Target, an actinomycete pyridine nucleotide-disulphide oxidoreductase dimerisation domain-containing protein: MFTTPELGRVGLSETEALHAGYGIRIATMPVSAIPRARTVGQLDGAWKAVVERGTDRILGAALHGRGSSEVIAVIHMAMLGDVPYQQLRDAVITHPTMAEGLQLLFSDAFLAP

Starting antibody Fv: VH: EVQLQQSGPGLVKPSQTLSLTCAISGDSLSSRRNSWNWIRQSPSRGLEWLGRTFAGGEPYNDYAVSVKSRITINPDTSKNQFSLQLNSVTPEDTAVYYCARHQKSREGLKYKIKEMVWGQGTMVTVSS VL: QAVVTQPASVSGSPGQSITISCTGTSSDALLLNFVSWYQQHPGKAPKLIIYEVSKRPSGISYRFSGSKSGNTASLTISGLQAEDEANYYCSSFGGKLSFGGGTKVTVL

This is the structural model for those sequences.
Amino acid sequence: MFTTPELGRVGLSETEALHAGYGIRIATMPVSAIPRARTVGQLDGAWKAVVERGTDRILGAALHGRGSSEVIAVIHMAMLGDVPYQQLRDAVITHPTMAEGLQLLFSDAFLAP
Amino acid sequence: EVQLQQSGPGLVKPSQTLSLTCAISGDSLSSRRNSWNWIRQSPSRGLEWLGRTFAGGEPYNDYAVSVKSRITINPDTSKNQFSLQLNSVTPEDTAVYYCARHQKSREGLKYKIKEMVWGQGTMVTVSS
Amino acid sequence: QAVVTQPASVSGSPGQSITISCTGTSSDALLLNFVSWYQQHPGKAPKLIIYEVSKRPSGISYRFSGSKSGNTASLTISGLQAEDEANYYCSSFGGKLSFGGGTKVTVL
């Protein structure tokens, strides 16, 4: 209650991406959807990512919640390598970890058409 | 050097469909860095963006609200061309029509808009 | 319709500097972060002269410069020449591409 969850941020916000002229898709997921967050009882926060249409590259992300400052590094590296979001969606990330939430974030459940 | 060459009829009757084609040389329609745009210009309305297609990756079209009920933009990767179809035209659709490539790039995490290259323009008159 | 506005005309004498404004019609401070400027001579397609507020494509004279302050982007033409007489358009994105109404530059 008296502390804010961690924030990890990289790249463009939704508004910045639109104003830069990108076609975009938005992924949004509550931290409570992540198995590790449930195991440790730290359910506050949400993850948001901006995906570029055409290239399927990640343009940016903002992760609020437990471990976000560590998980954002995975997205940061994916962005530097021009890795399309599908590789994070389809990766076999260690379970249970906060980082495995990236598979869910970029799934059809949370990535809007 | 990239060039956009437009073709299509310059006269269209009211209620019919306006159709134009933009042929691309010096670049690929399926390049993931590009969007392929149609823009028109008239004395009364100035420059008006009609829409764009992203032909690289999963296809996606983005249309101006003012025309979205009447417009279709079709990429044809086999011919390296993209087309405009505007249905149910009226004299208000009389304009010079341009195709344009809008190229974006990224260097590291810095996102850049590099250039827009225009076709030569096609004057389309809508009259009986 | 227009997300940005421009003055209808601007004039100057040869050798002077002129400035054309491009003002956002909303308070969205990010609207003008990726403003582009186009020059159009009669009968020709528009030509990109400034992108990303202040960057010049290859082949564009450094007499053309761009800047932004608050909700207004500006194109400055220094050392005004007769061939600079043209219409000038700014463009921005608010999710979709939008053009200003254009500014006719007259060289006196």
């Amino acid at each position: 209650m008296f502390t804010t969850p961690e924030l990890g941020r990289v790249g463009l916000s939704e508004t910045e991406a639109l104003h830069a002229g990108y076609g975009i898709r938005i992924a949004t997921m509550p931290v409570s959807a992540i198995p590790r967050a449930r195991t440790v009882g730290q359910l506050d926060g949400a993850w948001k990512a901006v995906v570029e249409r055409g290239t399927d590259r990640i343009l940016g992300a903002a992760l609020h919640g437990r471990g976000s400052s560590e998980v954002i590094a995975v997205i940061h590296m994916a962005m530097l390598g021009d890795v399309p979001y599908q590789q994070l969606r389809d990766a076999v990330i260690t379970h249970p970890t906060m980082a495995e939430g990236l598979q869910l974030l970029f799934s059809d459940a949370f990535l809007a058409p | 050097e990239v060039q956009l060459q437009q073709s299509g009829p310059g006269l269209v009757k009211p209620s019919q469909t306006l159709s134009l084609t933009c042929a691309i040389s010096g670049d690929s329609l399926s390049s993931r860095r590009n969007s392929w745009n149609w823009i028109r210009q008239s004395p009364s309305r100035g420059l008006e963006w009609l829409g764009r297609t992203f032909a690289g990756g999963e296809p996606y079209n983005d249309y101006a609200v003012s025309v979205k009920s009447r417009i279709t933009i079709n990429p044809d990767t086999s011919k390296n061309q993209f087309s405009l179809q505007l249905n149910s035209v009226t004299p208000e659709d009389t304009a010079v029509y341009y195709c344009a490539r809008h190229q974006k790039s990224r260097e590291g995490l810095k996102y850049k808009i590099k250039e827009m290259v225009w076709g030569q323009g096609t004057m389309v008159t809508v009259s009986s | 319709q227009a997300v940005v506005t421009q003055p209808a005309s601007v004039s100057g004498s040869p050798g002077q500097s002129i400035t054309i404004s491009c003002t956002g019609t909303s308070s969205d401070a990010l609207l003008l972060n990726f403003v582009s400027w186009y020059q159009q001579h009669p009968g020709k397609a528009p030509k990109l002269i400034i992108y990303e507020v202040s960057k010049r494509p290859s082949g564009i004279s450094y007499r053309f410069s761009g800047s932004k302050s608050g909700n207004t982007a500006s194109l400055t033409i220094s050392g005004l020449q007769a061939e600079d007489e043209a219409n000038y358009y700014c463009s921005s994105f608010g999710g979709k591409l939008s053009f200003g109404g254009g500014t006719k530059v007259t060289v006196l």

The site includes helical residues His19, His76, Met79 and Leu80, and loop residues Gly21 to Gly23, Arg53 to Ile58 and Asp82. Target residues have no prefix, while H: and L: mark the antibody's heavy and light chains, each numbered sequentially. All structures and outcomes here are computed, not measured.

## Mutant 1

H:Leu109Ile alters a CDR-H3 residue lying against His76, Met79 and Leu80. L:Gly94Tyr alters a CDR-L3 residue with no lasting contact. Is the predicted effect a gain, a loss or a wash?

Result: A large gain, and both mutations are kept. H:Ile109 retains Met79, L:Tyr94 meets His19, and the L:Phe93 backbone hydrogen-bonds to His19. The new ring plausibly helps cover that histidine, though neither mutation is tested alone.

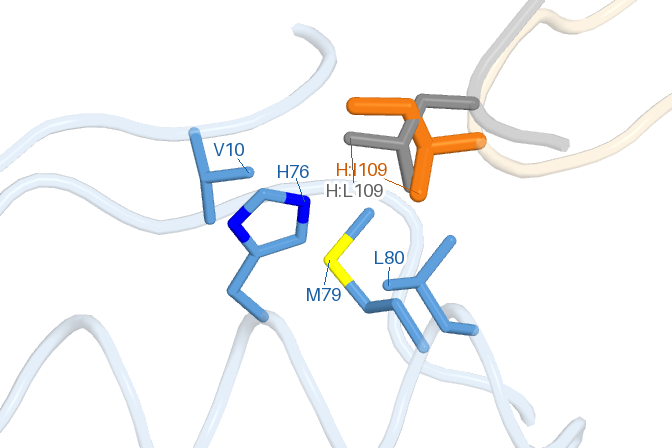
H:Leu109Ile beside Val10, His76, Met79 and Leu80, with the old side chain gray, the new one orange and target residues blue. In every panel, a dashed line is a polar contact in that particular model; only those that persist from model to model count as bonds in the text.

## Mutant 2

H:Gly56Ser changes a CDR-H2 residue that grazes Gly54. L:Gly95Val changes one whose backbone hydrogen-bonds to that of Leu18. What are they likely to do to binding?

Result: Likely diminish it greatly. No reliable complex is predicted. Either loop may need glycine's flexibility or small size.

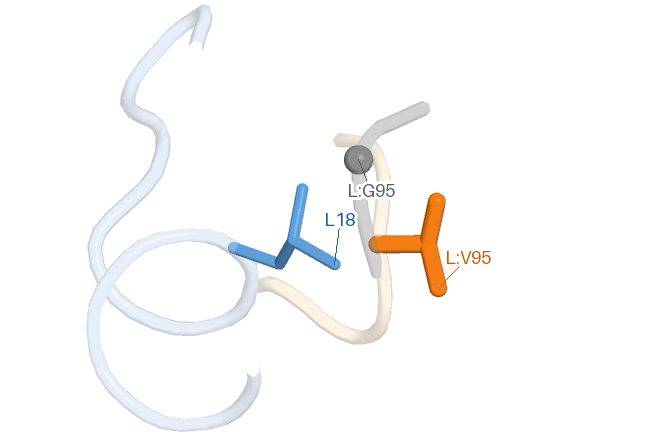
L:Gly95Val beside Leu18.

## Mutant 3

H:Arg106Gly replaces a salt-bridge partner of Asp82. L:Leu30Gln replaces a CDR-L1 leucine resting against Thr15, Glu16 and His19. How would you describe the predicted impact?

Result: Strongly negative. H:Gly106 makes no lasting contact, and L:Gln30 only brushes His19. Losing the charge pair is a plausible cause, but the glutamine may contribute.

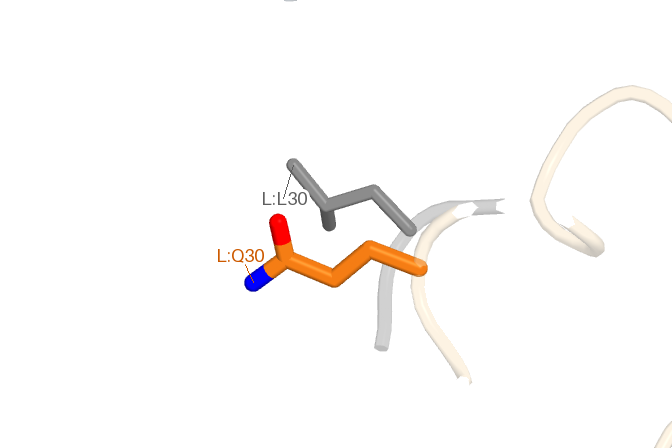
L:Leu30Gln, with the old binder overlaid on the new pose and no target residue near enough to draw.

## Mutant 4

H:Arg32Leu changes a CDR-H1 arginine that lies along Gly54 and Thr55 and hydrogen-bonds to the Gly54 backbone. Is this a stronger predicted binder than the best design so far?

Result: No, much weaker. The mutant finds no dependable placement. Leucine's side chain cannot donate hydrogen bonds, suggesting that this position benefits from arginine's long polar reach.

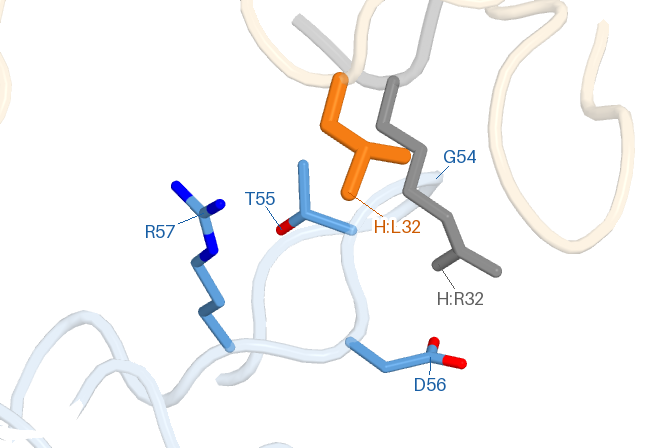
H:Arg32Leu beside Gly54, Thr55, Asp56 and Arg57.

## Mutant 5

H:Arg106Val changes the residue paired with Asp82, and L:Leu30Asn the one against Thr15, Glu16 and His19. Is a gain, a loss or a wash expected?

Result: A loss. H:Val106 merely skims Asp82 and its surroundings. L:Asn30 keeps His19, but the L:Phe93 hydrogen bond to it disappears. The missing salt bridge may again matter, though it is not the only change.

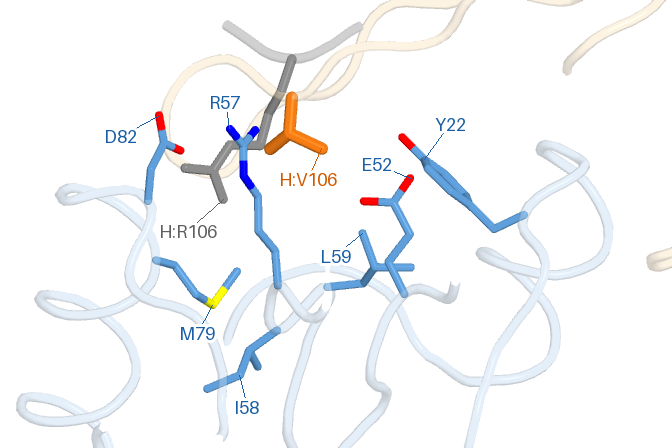
H:Arg106Val among Tyr22, Glu52, Arg57, Ile58, Leu59, Met79 and Asp82.

## Mutant 6

H:Arg52Tyr replaces a CDR-H2 hydrogen-bond donor to the Gly21 backbone. H:Lys104Trp replaces a CDR-H3 residue lying against Gly21 and Tyr22. What is the likely effect on binding?

Result: Likely a sharp decline. No trustworthy arrangement emerges. Two flexible cations become bulky rings, and either could crowd this target loop.

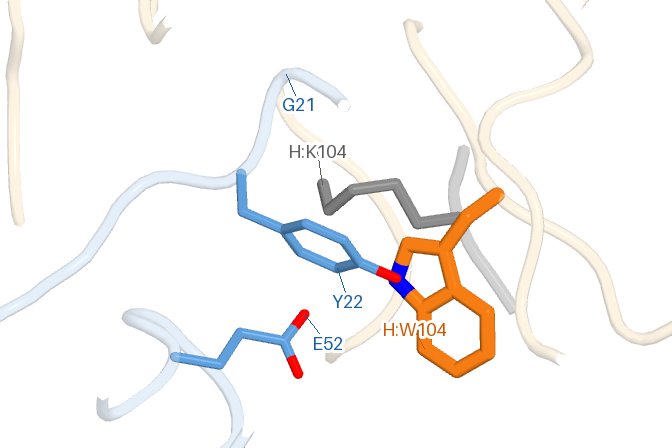
H:Lys104Trp overlaid on the earlier design's pose, near Gly21, Tyr22 and Glu52.

## Mutant 7

H:Arg106Lys exchanges one positive side chain for another at the Asp82 salt bridge. How would you describe its predicted impact?

Result: Positive, and the mutation is kept. H:Lys106 preserves the bridge and hydrogen-bonds to the Met79 backbone. H:Arg32 leaves Gly54 and, along with H:Arg33, also pairs with Asp82, while H:Phe54 meets Arg53. Lysine's smaller tip may leave room for several cations around one carboxylate.

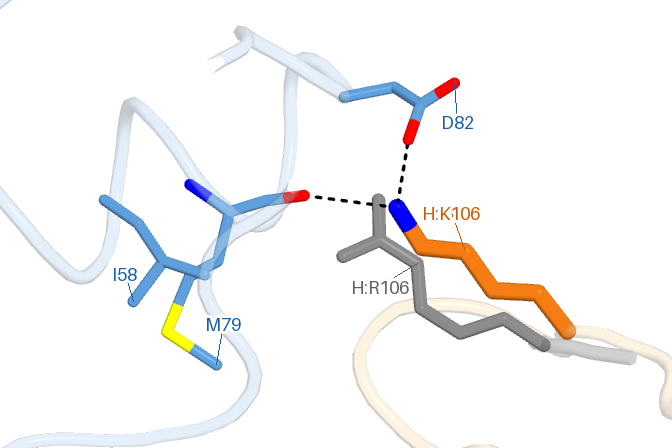
H:Arg106Lys beside Ile58, Met79 and Asp82.

## Mutant 8

H:Gly57Val alters a CDR-H2 residue sharing a backbone hydrogen bond with Gly54. L:Leu30Ile reshapes the side chain against Thr15, Glu16 and His19. Is binding predicted to be stronger than in the best design so far?

Result: No, weaker. H:Val57 loses the hydrogen bond, H:Phe54 leaves Arg53, and L:Ile30 keeps only Glu16 and His19. Branched valine may distort CDR-H2, though the isoleucine could share responsibility.

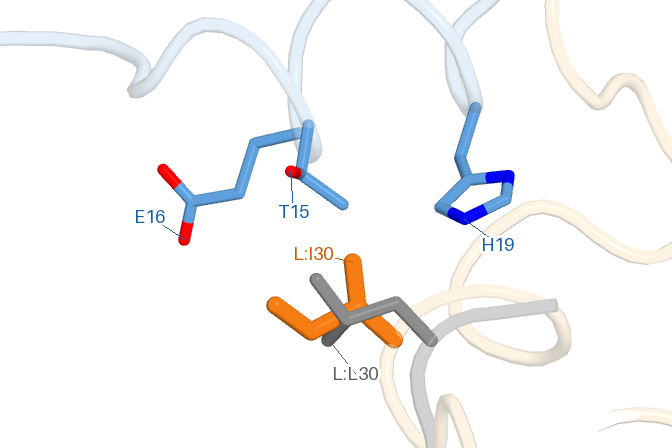
L:Leu30Ile beside Thr15, Glu16 and His19.

## Mutant 9

H:Gly56Lys adds a long, positive side chain where glycine just grazes Gly54. Is the prediction a gain, a loss or a wash?

Result: A loss. H:Lys56 also just grazes Gly54, and L:Phe93 gains contact with Ala20. These contacts do not explain the decline, but the loop may prefer a backbone shape that suits glycine.

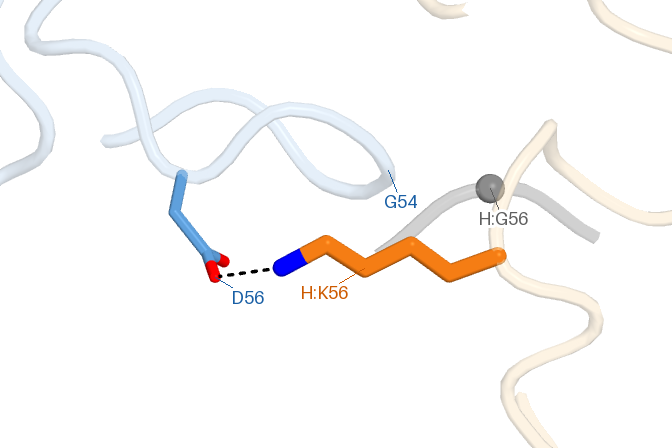
H:Gly56Lys near Gly54 and Asp56.

## Mutant 10

H:Arg32Val replaces an arginine that now touches Thr55, sits near Arg57 and pairs with Asp82. L:Leu30Gln replaces the leucine against Thr15, Glu16 and His19. What are they likely to do to binding?

Result: Likely diminish it. H:Val32 keeps only Thr55, and L:Gln30 only Thr15. H:Arg33 also loses its bridge to Asp82. Dismantling the charge cluster probably outweighs any relief from repulsion by Arg57, although the two mutations cannot be separated.

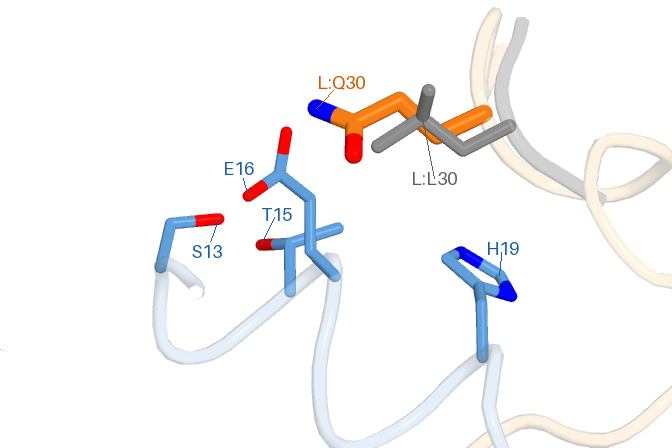
L:Leu30Gln beside Ser13, Thr15, Glu16 and His19.

## Mutant 11

H:Tyr60Gln changes a CDR-H2 ring lying against Arg53. L:Tyr94His changes the ring against Leu18 and His19. How would you describe the expected impact?

Result: Strongly negative. H:Gln60 keeps Arg53 and adds a hydrogen bond to the Gly54 backbone, while L:His94 only brushes His19. One or both positions seem to need tyrosine's broad face more than the design needs another hydrogen bond.

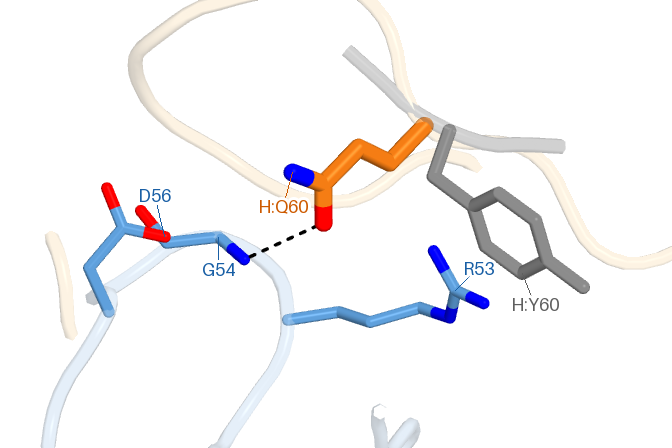
H:Tyr60Gln beside Arg53, Gly54 and Asp56.

## Mutant 12

H:Gly56Glu puts a negative side chain at the position grazing Gly54. Is this a stronger predicted binder than the best design so far?

Result: No, weaker. H:Glu56 reaches Thr55, but H:Arg32 loses that contact and H:Phe54 leaves Gly23 and Arg53. Since both charges fare worse here, the trouble is probably having a side chain at all.

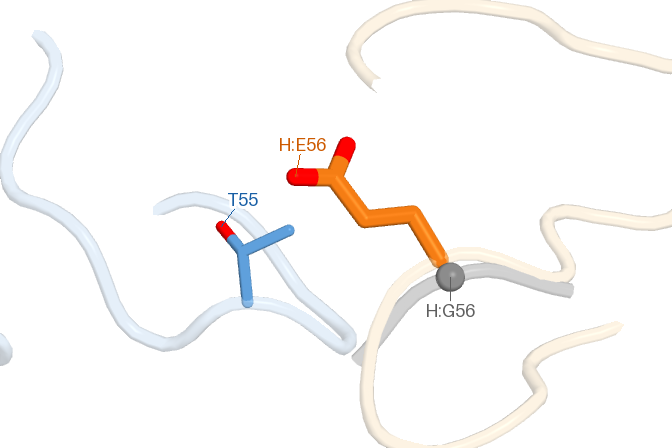
H:Gly56Glu beside Thr55, with the old binder overlaid on the new pose.

## Mutant 13

H:Ala55Val enlarges a CDR-H2 residue with no lasting contact. L:Leu30Gly removes the side chain against Thr15, Glu16 and His19. Is a gain, a loss or a wash predicted?

Result: A gain, and both mutations are kept. H:Val55 still makes no steady contact, and L:Gly30 only skims His19. The H:Glu58 backbone gains a hydrogen bond to Asp56 despite their like charges, and L:Phe93 shifts from His19 to Ala20. The benefit may come indirectly as the loops resettle, and neither mutation can be credited alone.

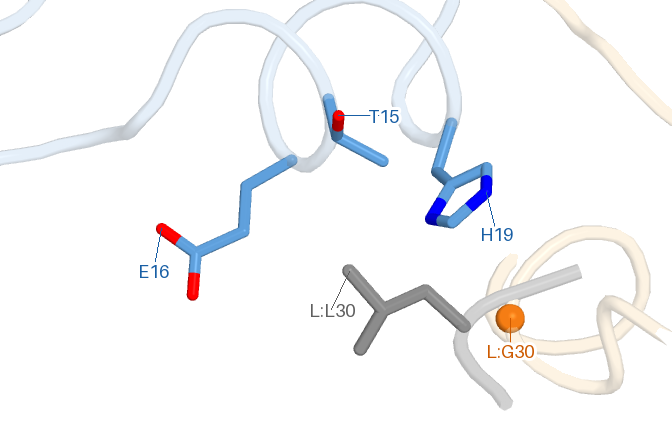
L:Leu30Gly beside Thr15, Glu16 and His19.

## Mutant 14

H:Gly57Asn changes a residue now lightly touching Gly54, Thr55 and Asp56. H:Lys110Ile changes a CDR-H3 residue with no lasting contact. What is the likely effect on binding?

Result: Likely a decline. H:Asn57 skims only Gly54, while H:Ile110 reaches Leu12 and H:Lys104 pairs with Glu52. However, H:Phe54 leaves Gly23 and Arg53, and H:Glu58 loses its hydrogen bond. Disturbing CDR-H2 may cost more than the new contacts return.

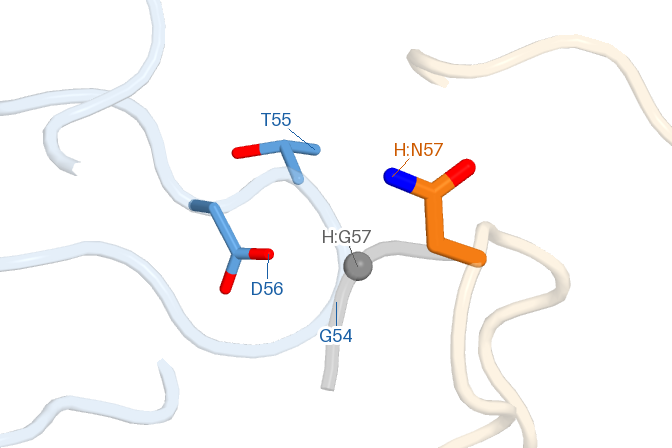
H:Gly57Asn beside Gly54, Thr55 and Asp56.

## The best design and what the target wants

Mutant 13 is the best overall, with a confidently modelled interface and far better predicted binding than the start. It carries H:Ala55Val, H:Arg106Lys, H:Leu109Ile, L:Leu30Gly and L:Gly94Tyr.

Its sequence: VH: EVQLQQSGPGLVKPSQTLSLTCAISGDSLSSRRNSWNWIRQSPSRGLEWLGRTFVGGEPYNDYAVSVKSRITINPDTSKNQFSLQLNSVTPEDTAVYYCARHQKSKEGIKYKIKEMVWGQGTMVTVSS VL: QAVVTQPASVSGSPGQSITISCTGTSSDAGLLNFVSWYQQHPGKAPKLIIYEVSKRPSGISYRFSGSKSGNTASLTISGLQAEDEANYYCSSFYGKLSFGGGTKVTVL

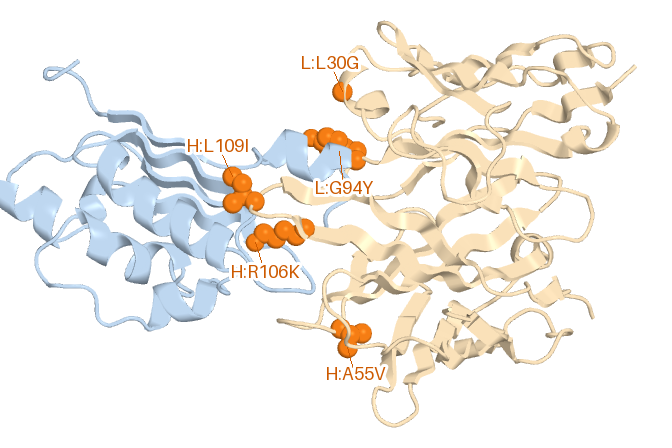
The final complex, with the target pale blue, the binder pale orange and side chains that differ from the start as orange spheres.

The predictions favor positive side chains around Asp82, supplied by H:Arg32, H:Arg33 and H:Lys106, with lysine preferred to arginine at H:106. H:Arg52 and H:Lys104 donate hydrogen bonds to the backbone of Gly21 and Ala20, respectively.

The favored design covers His76, Met79 and Leu80 with aliphatic H:Ile109. Aromatic rings supply much of the remaining contact: L:Tyr94 against Leu18 and His19, H:Phe54 and H:Tyr60 against Arg53, and H:Tyr111 against Tyr22 and Leu59. L:30 can do without a side chain, at least alongside H:Val55.

The predictions also favor keeping glycine at H:56 and, less certainly, at H:57 and L:95. They argue against uncharged residues at H:32 or H:106, and against the paired changes that put bulky rings at H:52 and H:104 or replace the tyrosines at H:60 and L:94.